Tuning a nanobody against a periplasmic protein from Sulfurovum

The target was a periplasmic protein from an unclassified Sulfurovum, possibly just one domain of it: MKTKLSILAVALALSSTLWANPTVEQAMIKQEIRDIKNDQKEIRRDVKELKVDQRELKKDQIDLQRAKQTGKPALVKNARKEVIEDRREIRDDRRELRDDRRDLRKDRRYHRHYRHHKPHHPRYYR

The starting nanobody, numbered sequentially like the target, was: DVQLQASGGGSVQAGGSLRLSCVASQNVSSFRSMGWYRQVPGSQRERVALIDDDIIVYAGSVEGRFTISRDNAKNSIYLQMNNLKPEDSAVYYCRAKLFISYWGQGTQVTVSS

Modelled complex:
Amino acid sequence: MKTKLSILAVALALSSTLWANPTVEQAMIKQEIRDIKNDQKEIRRDVKELKVDQRELKKDQIDLQRAKQTGKPALVKNARKEVIEDRREIRDDRRELRDDRRDLRKDRRYHRHYRHHKPHHPRYYR
Amino acid sequence: DVQLQASGGGSVQAGGSLRLSCVASQNVSSFRSMGWYRQVPGSQRERVALIDDDIIVYAGSVEGRFTISRDNAKNSIYLQMNNLKPEDSAVYYCRAKLFISYWGQGTQVTVSS
């Protein structure tokens, strides 16, 4: 009887100490930081893509005006198609950026809820 | 008139690699942008990779696995596709832009499980 109780008590204690293990906690914190860094990388990619597409739209709008001055219907039609496609791309870029910013906010909220508090430095929020 | 010829498609197992090539009828350095797009039947064309001046962007689903490159001496652009997945199966098109966009004929990529 004592041997069985001792084994059960040791098993419960090991389970409790494993859950409170500082190396496991550190690994979980590191994973949360990696998730936030990945979100930030994705947002930087989205912003770069949006800027490229906005630049393309500006150039294509100029080309459409030039095409209208030629009076060639086929050229105008093709130039207008480019503007329409650019606007579709930009709409998709903005949706993706909004979604990725939402993911970052969720991951930051989860990280704050988990960790023990230290005073926040203002540059974390700039 | 600009002509683009895409090639290099084929069938591979998941995890495999393919390299797509696109040969242009004029200097590839003369285009404002060049890129690769893909399309699955019944869906809209998706941009996979783009070179715009000196800026390269990739779709999120292929970033880290695909690489676009340009070879001015051969008037070509390439798409190196590594660690291919069944979701990458599509017809791939190269695109080059001067005033308007020019498109190559598609090349089929099929990735089996």

Every structure and binding effect here came from a model's predictions, and none should be taken as an experimental finding.

1. If S33K, D52S and V57L were introduced into the binder, binding was predicted to improve. In CDR2, Asp52 had paired with the target's Arg55 but sat beside its like-charged Glu56. Ser52 hydrogen-bonded to that glutamate instead, which plausibly relieved a repulsion. Leu57 extended the valine's packing from the target's Lys48 to Glu49 and Val52, and in CDR1, Lys33 rested against Glu56, which the serine had only grazed. Any of the three could have helped, and this mutant became the parent.

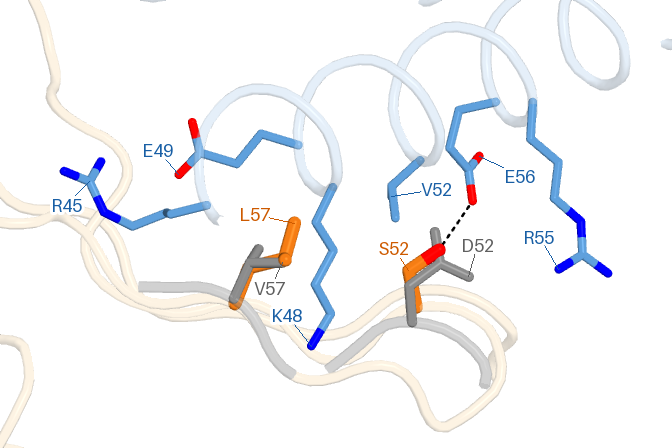
D52S and V57L near the target's Lys48, Glu49, Val52, Arg55 and Glu56, with old side chains in gray, new ones in orange and target residues in blue. Each close-up shows one of several predicted models, with close polar atoms joined by dashes; some don't hold up in repeat predictions, and the text doesn't count them.

2. Given S52R and S101R, the mutant was expected to fall far short of the parent in binding. The model could not place it reliably, so we had only the old contacts to go on. Ser52 had hydrogen-bonded to the target's Glu56, and Ser101, in CDR3, to its Glu82. Arginine might seem a natural partner for a glutamate, but one or both sites may have lacked room for it. The parent stayed.

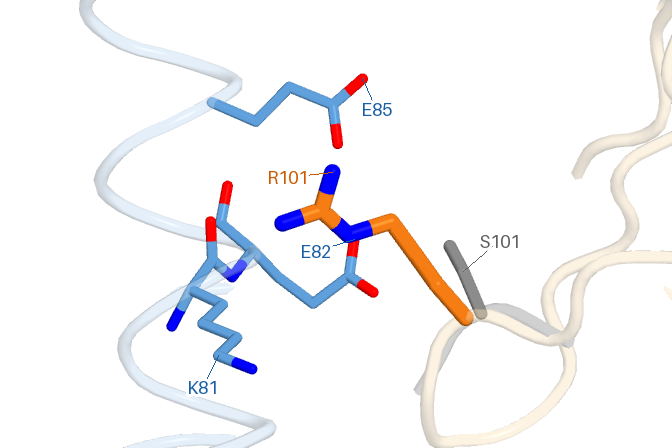
S101R overlaid on the parent's pose, beside the target's Lys81, Glu82 and Glu85.

3. Once M34V and I55S were in the sequence, predicted affinity was higher. Neither methionine nor valine at CDR1 position 34 made a lasting contact. In CDR2, Ile55 had packed against the target's Val52, whereas Ser55 only brushed Val52 and Arg55. The binder's Lys97 also lost its salt bridge to Glu56, so the contacts did not explain the gain. Both swaps went into the new parent.

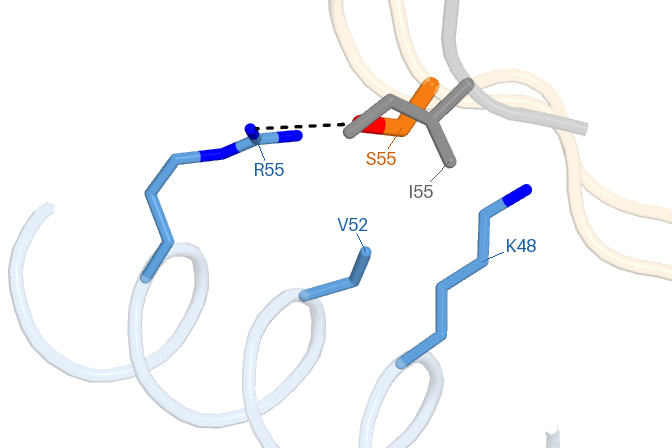
I55S beside the target's Lys48, Val52 and Arg55.

4. With R32F and I56V introduced, binding was predicted to weaken. Arg32, in CDR1, had formed salt bridges with the target's Glu56, Asp60 and Asp63, and the uncharged phenylalanine found no stable contact there. In CDR2, Val56 lost the backbone hydrogen bond that Ile56 had made to the target's Lys48. Stripping a positive charge from an acidic cluster seemed the likelier cause, though the swaps were not tested apart. We kept the parent.

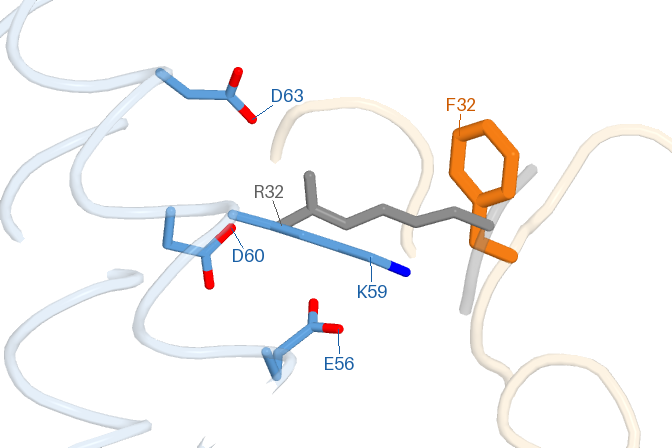
R32F with the target's Glu56, Lys59, Asp60 and Asp63.

5. Given D53E and S101Y, the mutant was expected to bind far less well than the parent. The binder's Asp53, in CDR2, had bridged to both Arg55 and Lys59 of the target, and the longer glutamate held only Lys59. Tyr101 lay against the target's Glu82 without the serine's hydrogen bonds, while nearby Phe99 lost its packing on Asp63 and Ala67. Perhaps the bulky ring had displaced CDR3. Neither swap was kept.

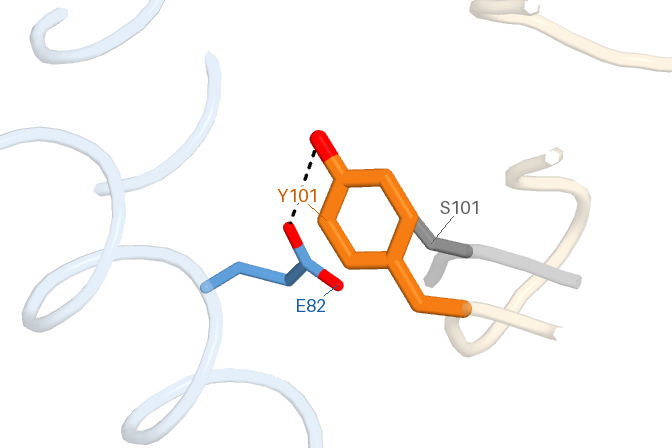
S101Y next to the target's Glu82.

6. Once Y58F and S101N were in place, modelled affinity rose. CDR2 position 58 only skimmed the target's Arg45 and Glu49 with either ring. Asn101 kept a hydrogen bond to the target's Glu82, packed against it, and made a backbone hydrogen bond to Asn78. Elsewhere, the binder's Lys33 gained salt bridges to Glu56 and Asp60, though its Lys97 lost one to Glu82. A compact amide seemed to suit this polar site, but it could not take sole credit. This mutant became the parent.

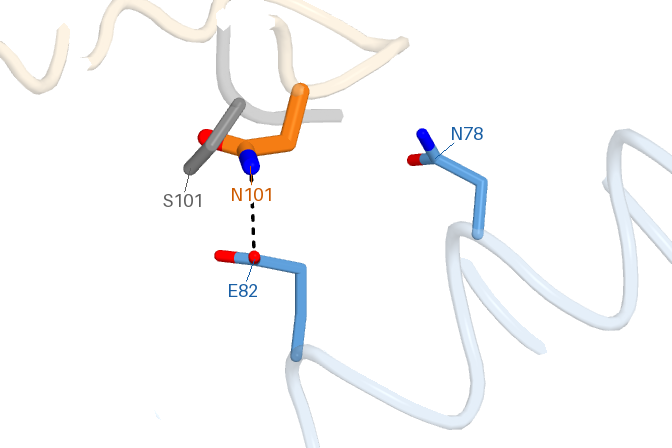
S101N with the target's Asn78 and Glu82.

7. If D53P and F99G were introduced, binding was predicted to weaken sharply. No trustworthy complex emerged. In the parent, the binder's Asp53 had paired with the target's Arg55 and Lys59, and Phe99, in CDR3, had covered Asp63, Arg66 and Ala67. Proline offered no charge and glycine no side chain to pack, and either might also have altered its loop's shape. The parent stayed.

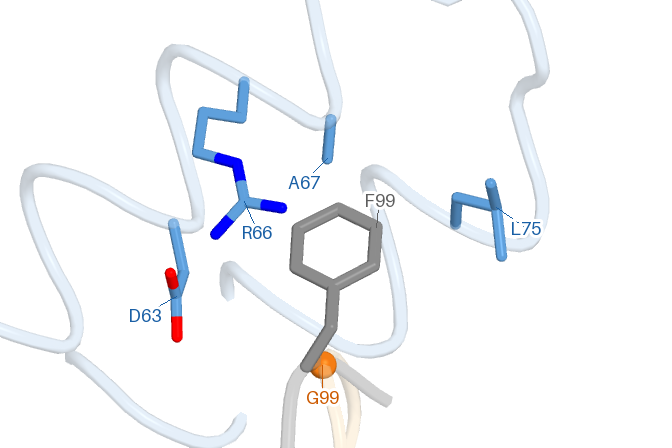
F99G overlaid on the parent's pose, near the target's Asp63, Arg66, Ala67 and Leu75.

8. Given R32Y and K33S, the mutant was expected to trail the parent by a wide margin. Tyr32 still reached the target's Asp60 and Asp63, but through hydrogen bonds in place of salt bridges. Ser33 hydrogen-bonded to Glu56, where Lys33 had bridged to Glu56, Asp60 and Glu82. Neutral polar groups were apparently poor substitutes for two positive charges on so acidic a patch. Both swaps were dropped.

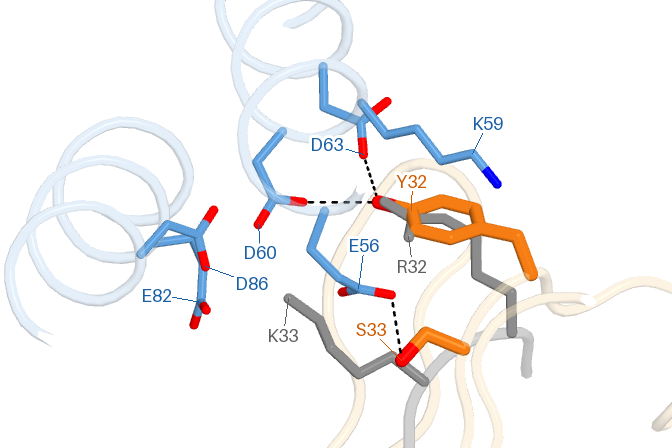
R32Y and K33S facing the target's Glu56, Lys59, Asp60, Asp63 and Glu82.

9. Once K33S, D53E and S55A were in the sequence, computed affinity was much lower. Ser33 had no consistent partner, so the lysine's salt bridges were gone again. The binder's Glu53 once more held the target's Lys59 but not Arg55, and Ala55, like the serine, made only glancing contact. The binder's Asp54 picked up Arg55, but that apparently could not offset the lost charge pairs. We kept the parent.

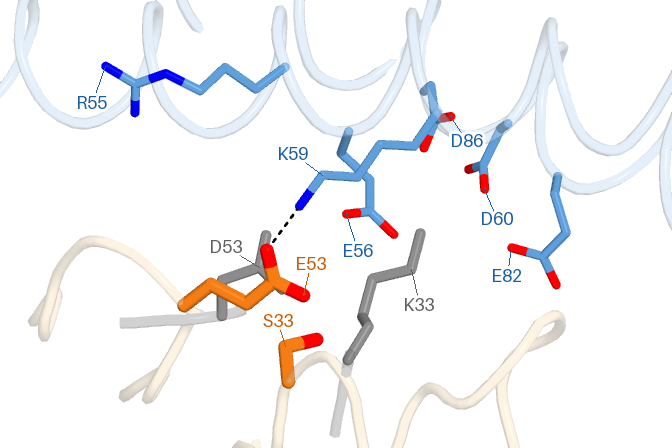
K33S and D53E among the target's Arg55, Glu56, Lys59, Asp60 and Glu82.

10. With S55N, R95G and L98F introduced, binding was predicted to be far weaker. Asn55 gained packing on the target's Val52, and in CDR3, Phe98 stayed at the fringe, as the leucine had. Gly95 gave up the arginine's salt bridges to the target's Glu82 and Glu85. The binder's Lys33 also lost its bridges to Glu56 and Asp60, and framework Tyr37 its hydrogen bond to Glu85. Removing Arg95 may have loosened this whole network. The parent was retained.

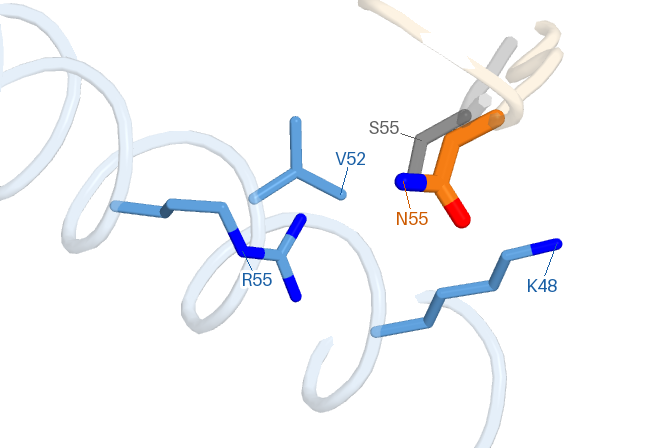
S55N near the target's Lys48, Val52 and Arg55.

11. Given S52L, F99S and N101K, the mutant was expected to fall well behind the parent in binding. Its placement was too uncertain to read new contacts. Leucine lacked the hydroxyl of Ser52, which had hydrogen-bonded to the target's Arg55 and Glu56. Serine could hardly replace the ring at 99, and lysine put another long, positive side chain where Asn101 had met the target's Asn78 and Glu82. Any of these might have been responsible, and none was kept.

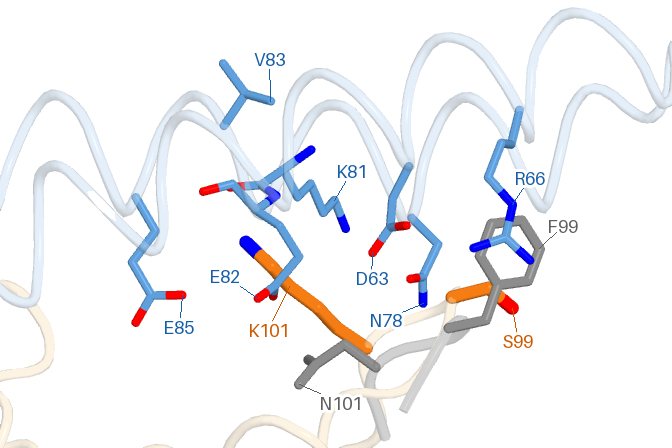
N101K and F99S overlaid on the parent's pose, with the target's Asp63, Arg66, Asn78, Lys81 and Glu82.

12. Once L57I and F99S were in place, predicted affinity dropped steeply. Ile57 packed against the same target residues as the leucine: Lys48, Glu49 and Val52. Ser99, however, only grazed Asp63 and left Arg66 and Ala67 uncovered. That pointed toward the missing ring, although a subtler cost from the isoleucine remained possible. The parent stayed.

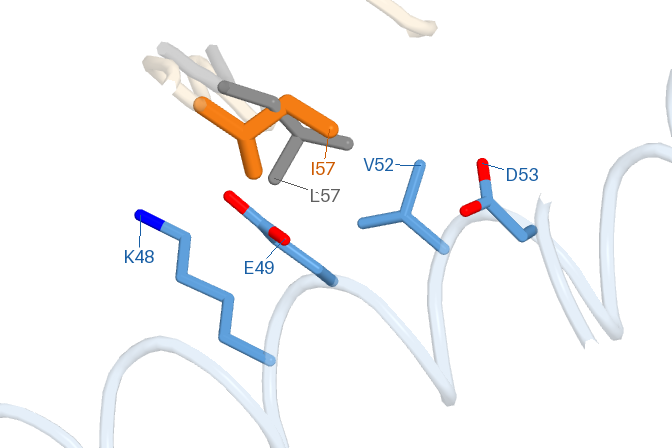
L57I against the target's Lys48, Glu49, Val52 and Asp53.

13. If K33R, S55A and N101T were introduced, binding was predicted to weaken. Arg33 and Thr101 reproduced the contacts of the residues they replaced, and Ala55 remained marginal. The visible loss was next door, where the binder's Arg32 gave up its salt bridge to Glu56 and its packing on Lys59. A larger neighbor may have crowded it, but the contacts explained this result only weakly. We kept the parent.

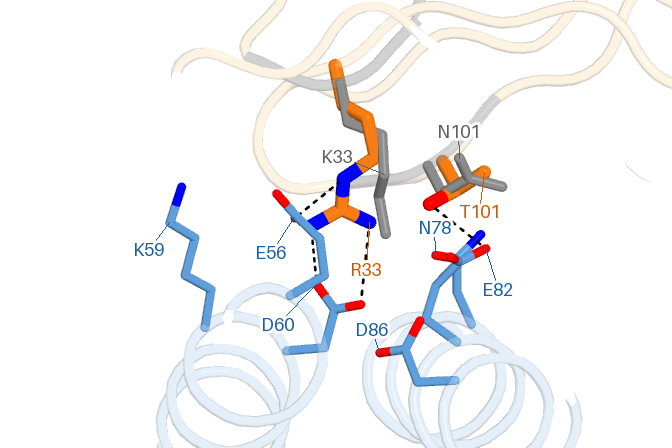
K33R and N101T with the target's Glu56, Asp60, Asn78 and Glu82.

14. Given S52D, S55V and I56W, the mutant was expected to bind far more weakly than the parent. The model found no convincing placement. Asp52 restored a negative charge where serine had bonded to the target's Glu56, but the starting design had docked with that aspartate, so it was probably not the whole story. Val55 replaced a serine with little contact, while Trp56 added considerable bulk where the backbone had bonded to the target's Lys48. All three were discarded.

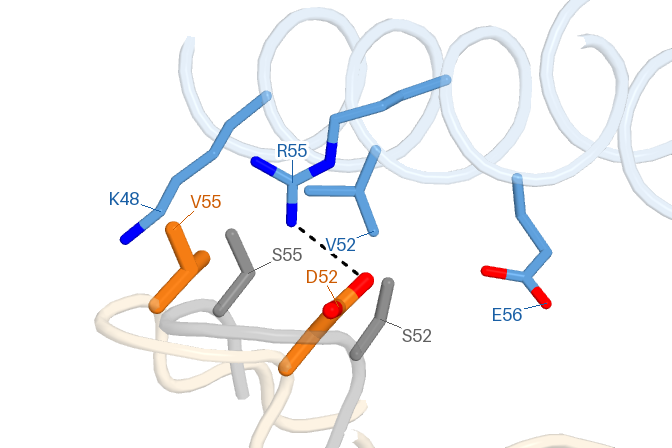
S52D and S55V near the target's Lys48, Val52, Arg55 and Glu56.

15. Once S55P and F99Y were in the sequence, modelled affinity was far lower. Again there was no dependable complex to inspect. Ser55 had scarcely met the target, but proline could have distorted CDR2. Tyrosine added a hydroxyl to the ring that had lain on the target's Asp63, Arg66 and Ala67, and it may not have fitted. We could not separate these explanations, and the parent stayed.

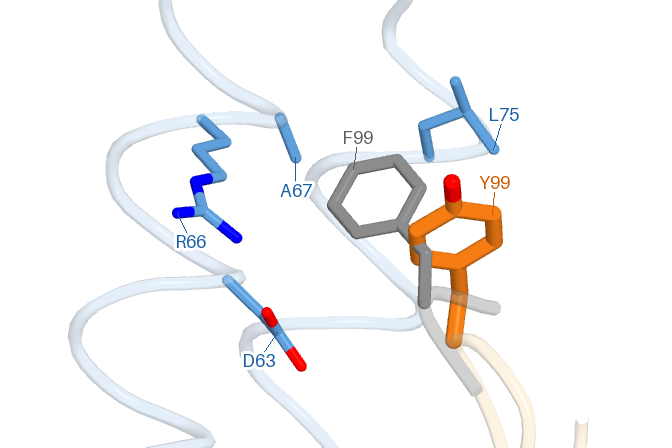
F99Y overlaid near the target's Asp63, Arg66, Ala67 and Leu75.

16. With S55A, I56L and F99L introduced, binding was predicted to weaken greatly. Ala55 packed on the target's Val52, and Leu56 preserved the backbone hydrogen bond to Lys48. Leu99 still met Asp63 and Arg66 but no longer reached Ala67. The binder's Tyr37 also lost its hydrogen bond to Glu85, and its Arg47 no longer packed on Glu89. Hydrophobicity alone seemed insufficient at 99, where the flat ring may have mattered. The parent was kept.

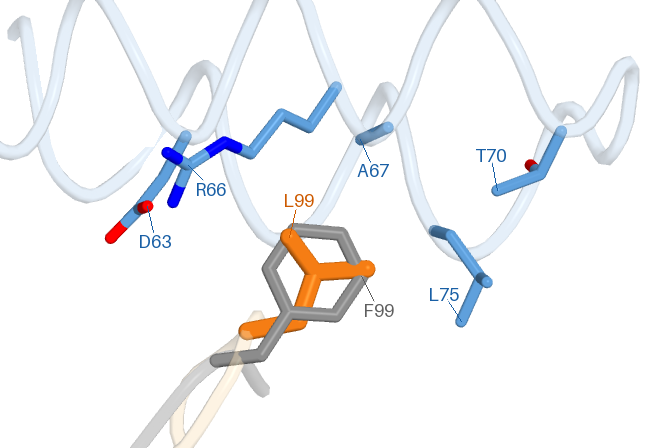
F99L with the target's Asp63, Arg66, Ala67, Thr70 and Leu75.

The best design overall was mutant 6, which carried S33K, M34V, D52S, I55S, V57L, Y58F and S101N. It was predicted to bind far better than the starting nanobody, with a confidently modelled interface.

Its sequence was: DVQLQASGGGSVQAGGSLRLSCVASQNVSSFRKVGWYRQVPGSQRERVALISDDSILFAGSVEGRFTISRDNAKNSIYLQMNNLKPEDSAVYYCRAKLFINYWGQGTQVTVSS

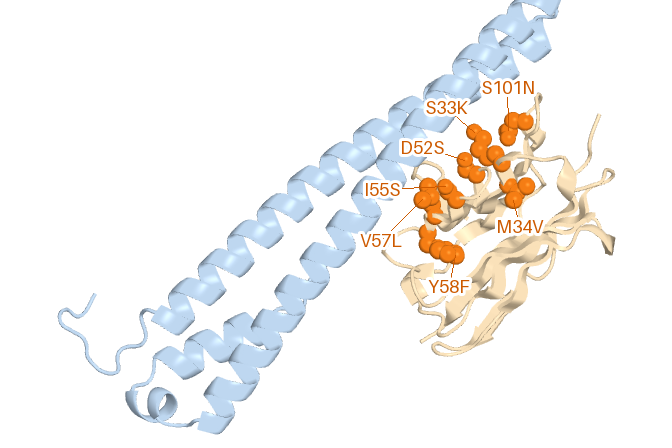
The final complex, with the target in pale blue, the binder in pale orange and side chains that differ from the start as orange spheres.

So what did this helical, highly charged target want? Since swaps always came in groups, each preference was an inference. Above all, the predictions favored positive side chains facing its acidic residues: the binder's Arg32, Lys33, Arg95 and Lys97 together engaged Glu56, Asp60, Asp63, Glu82 and Glu85. The framework added Tyr37 on the target's Glu85, Arg47 on its Asp53 and Glu89, and Glu63 on its Arg45.

In the binder's CDR2, the predictions favored a small, neutral hydrogen-bonding serine at 52, a short acid at 53 for the target's Arg55 and Lys59, isoleucine at 56 with its backbone bond to Lys48, and leucine at 57 for packing around Val52. In CDR3, they favored phenylalanine at 99, over the target's Asp63, Arg66 and Ala67, and a compact polar residue at 101, with asparagine in the best design. They argued against neutralizing binder positions 32, 33 or 95, putting proline in CDR2, replacing Phe99, or placing long or bulky side chains at 52 or 101, even positive ones beside a target glutamate.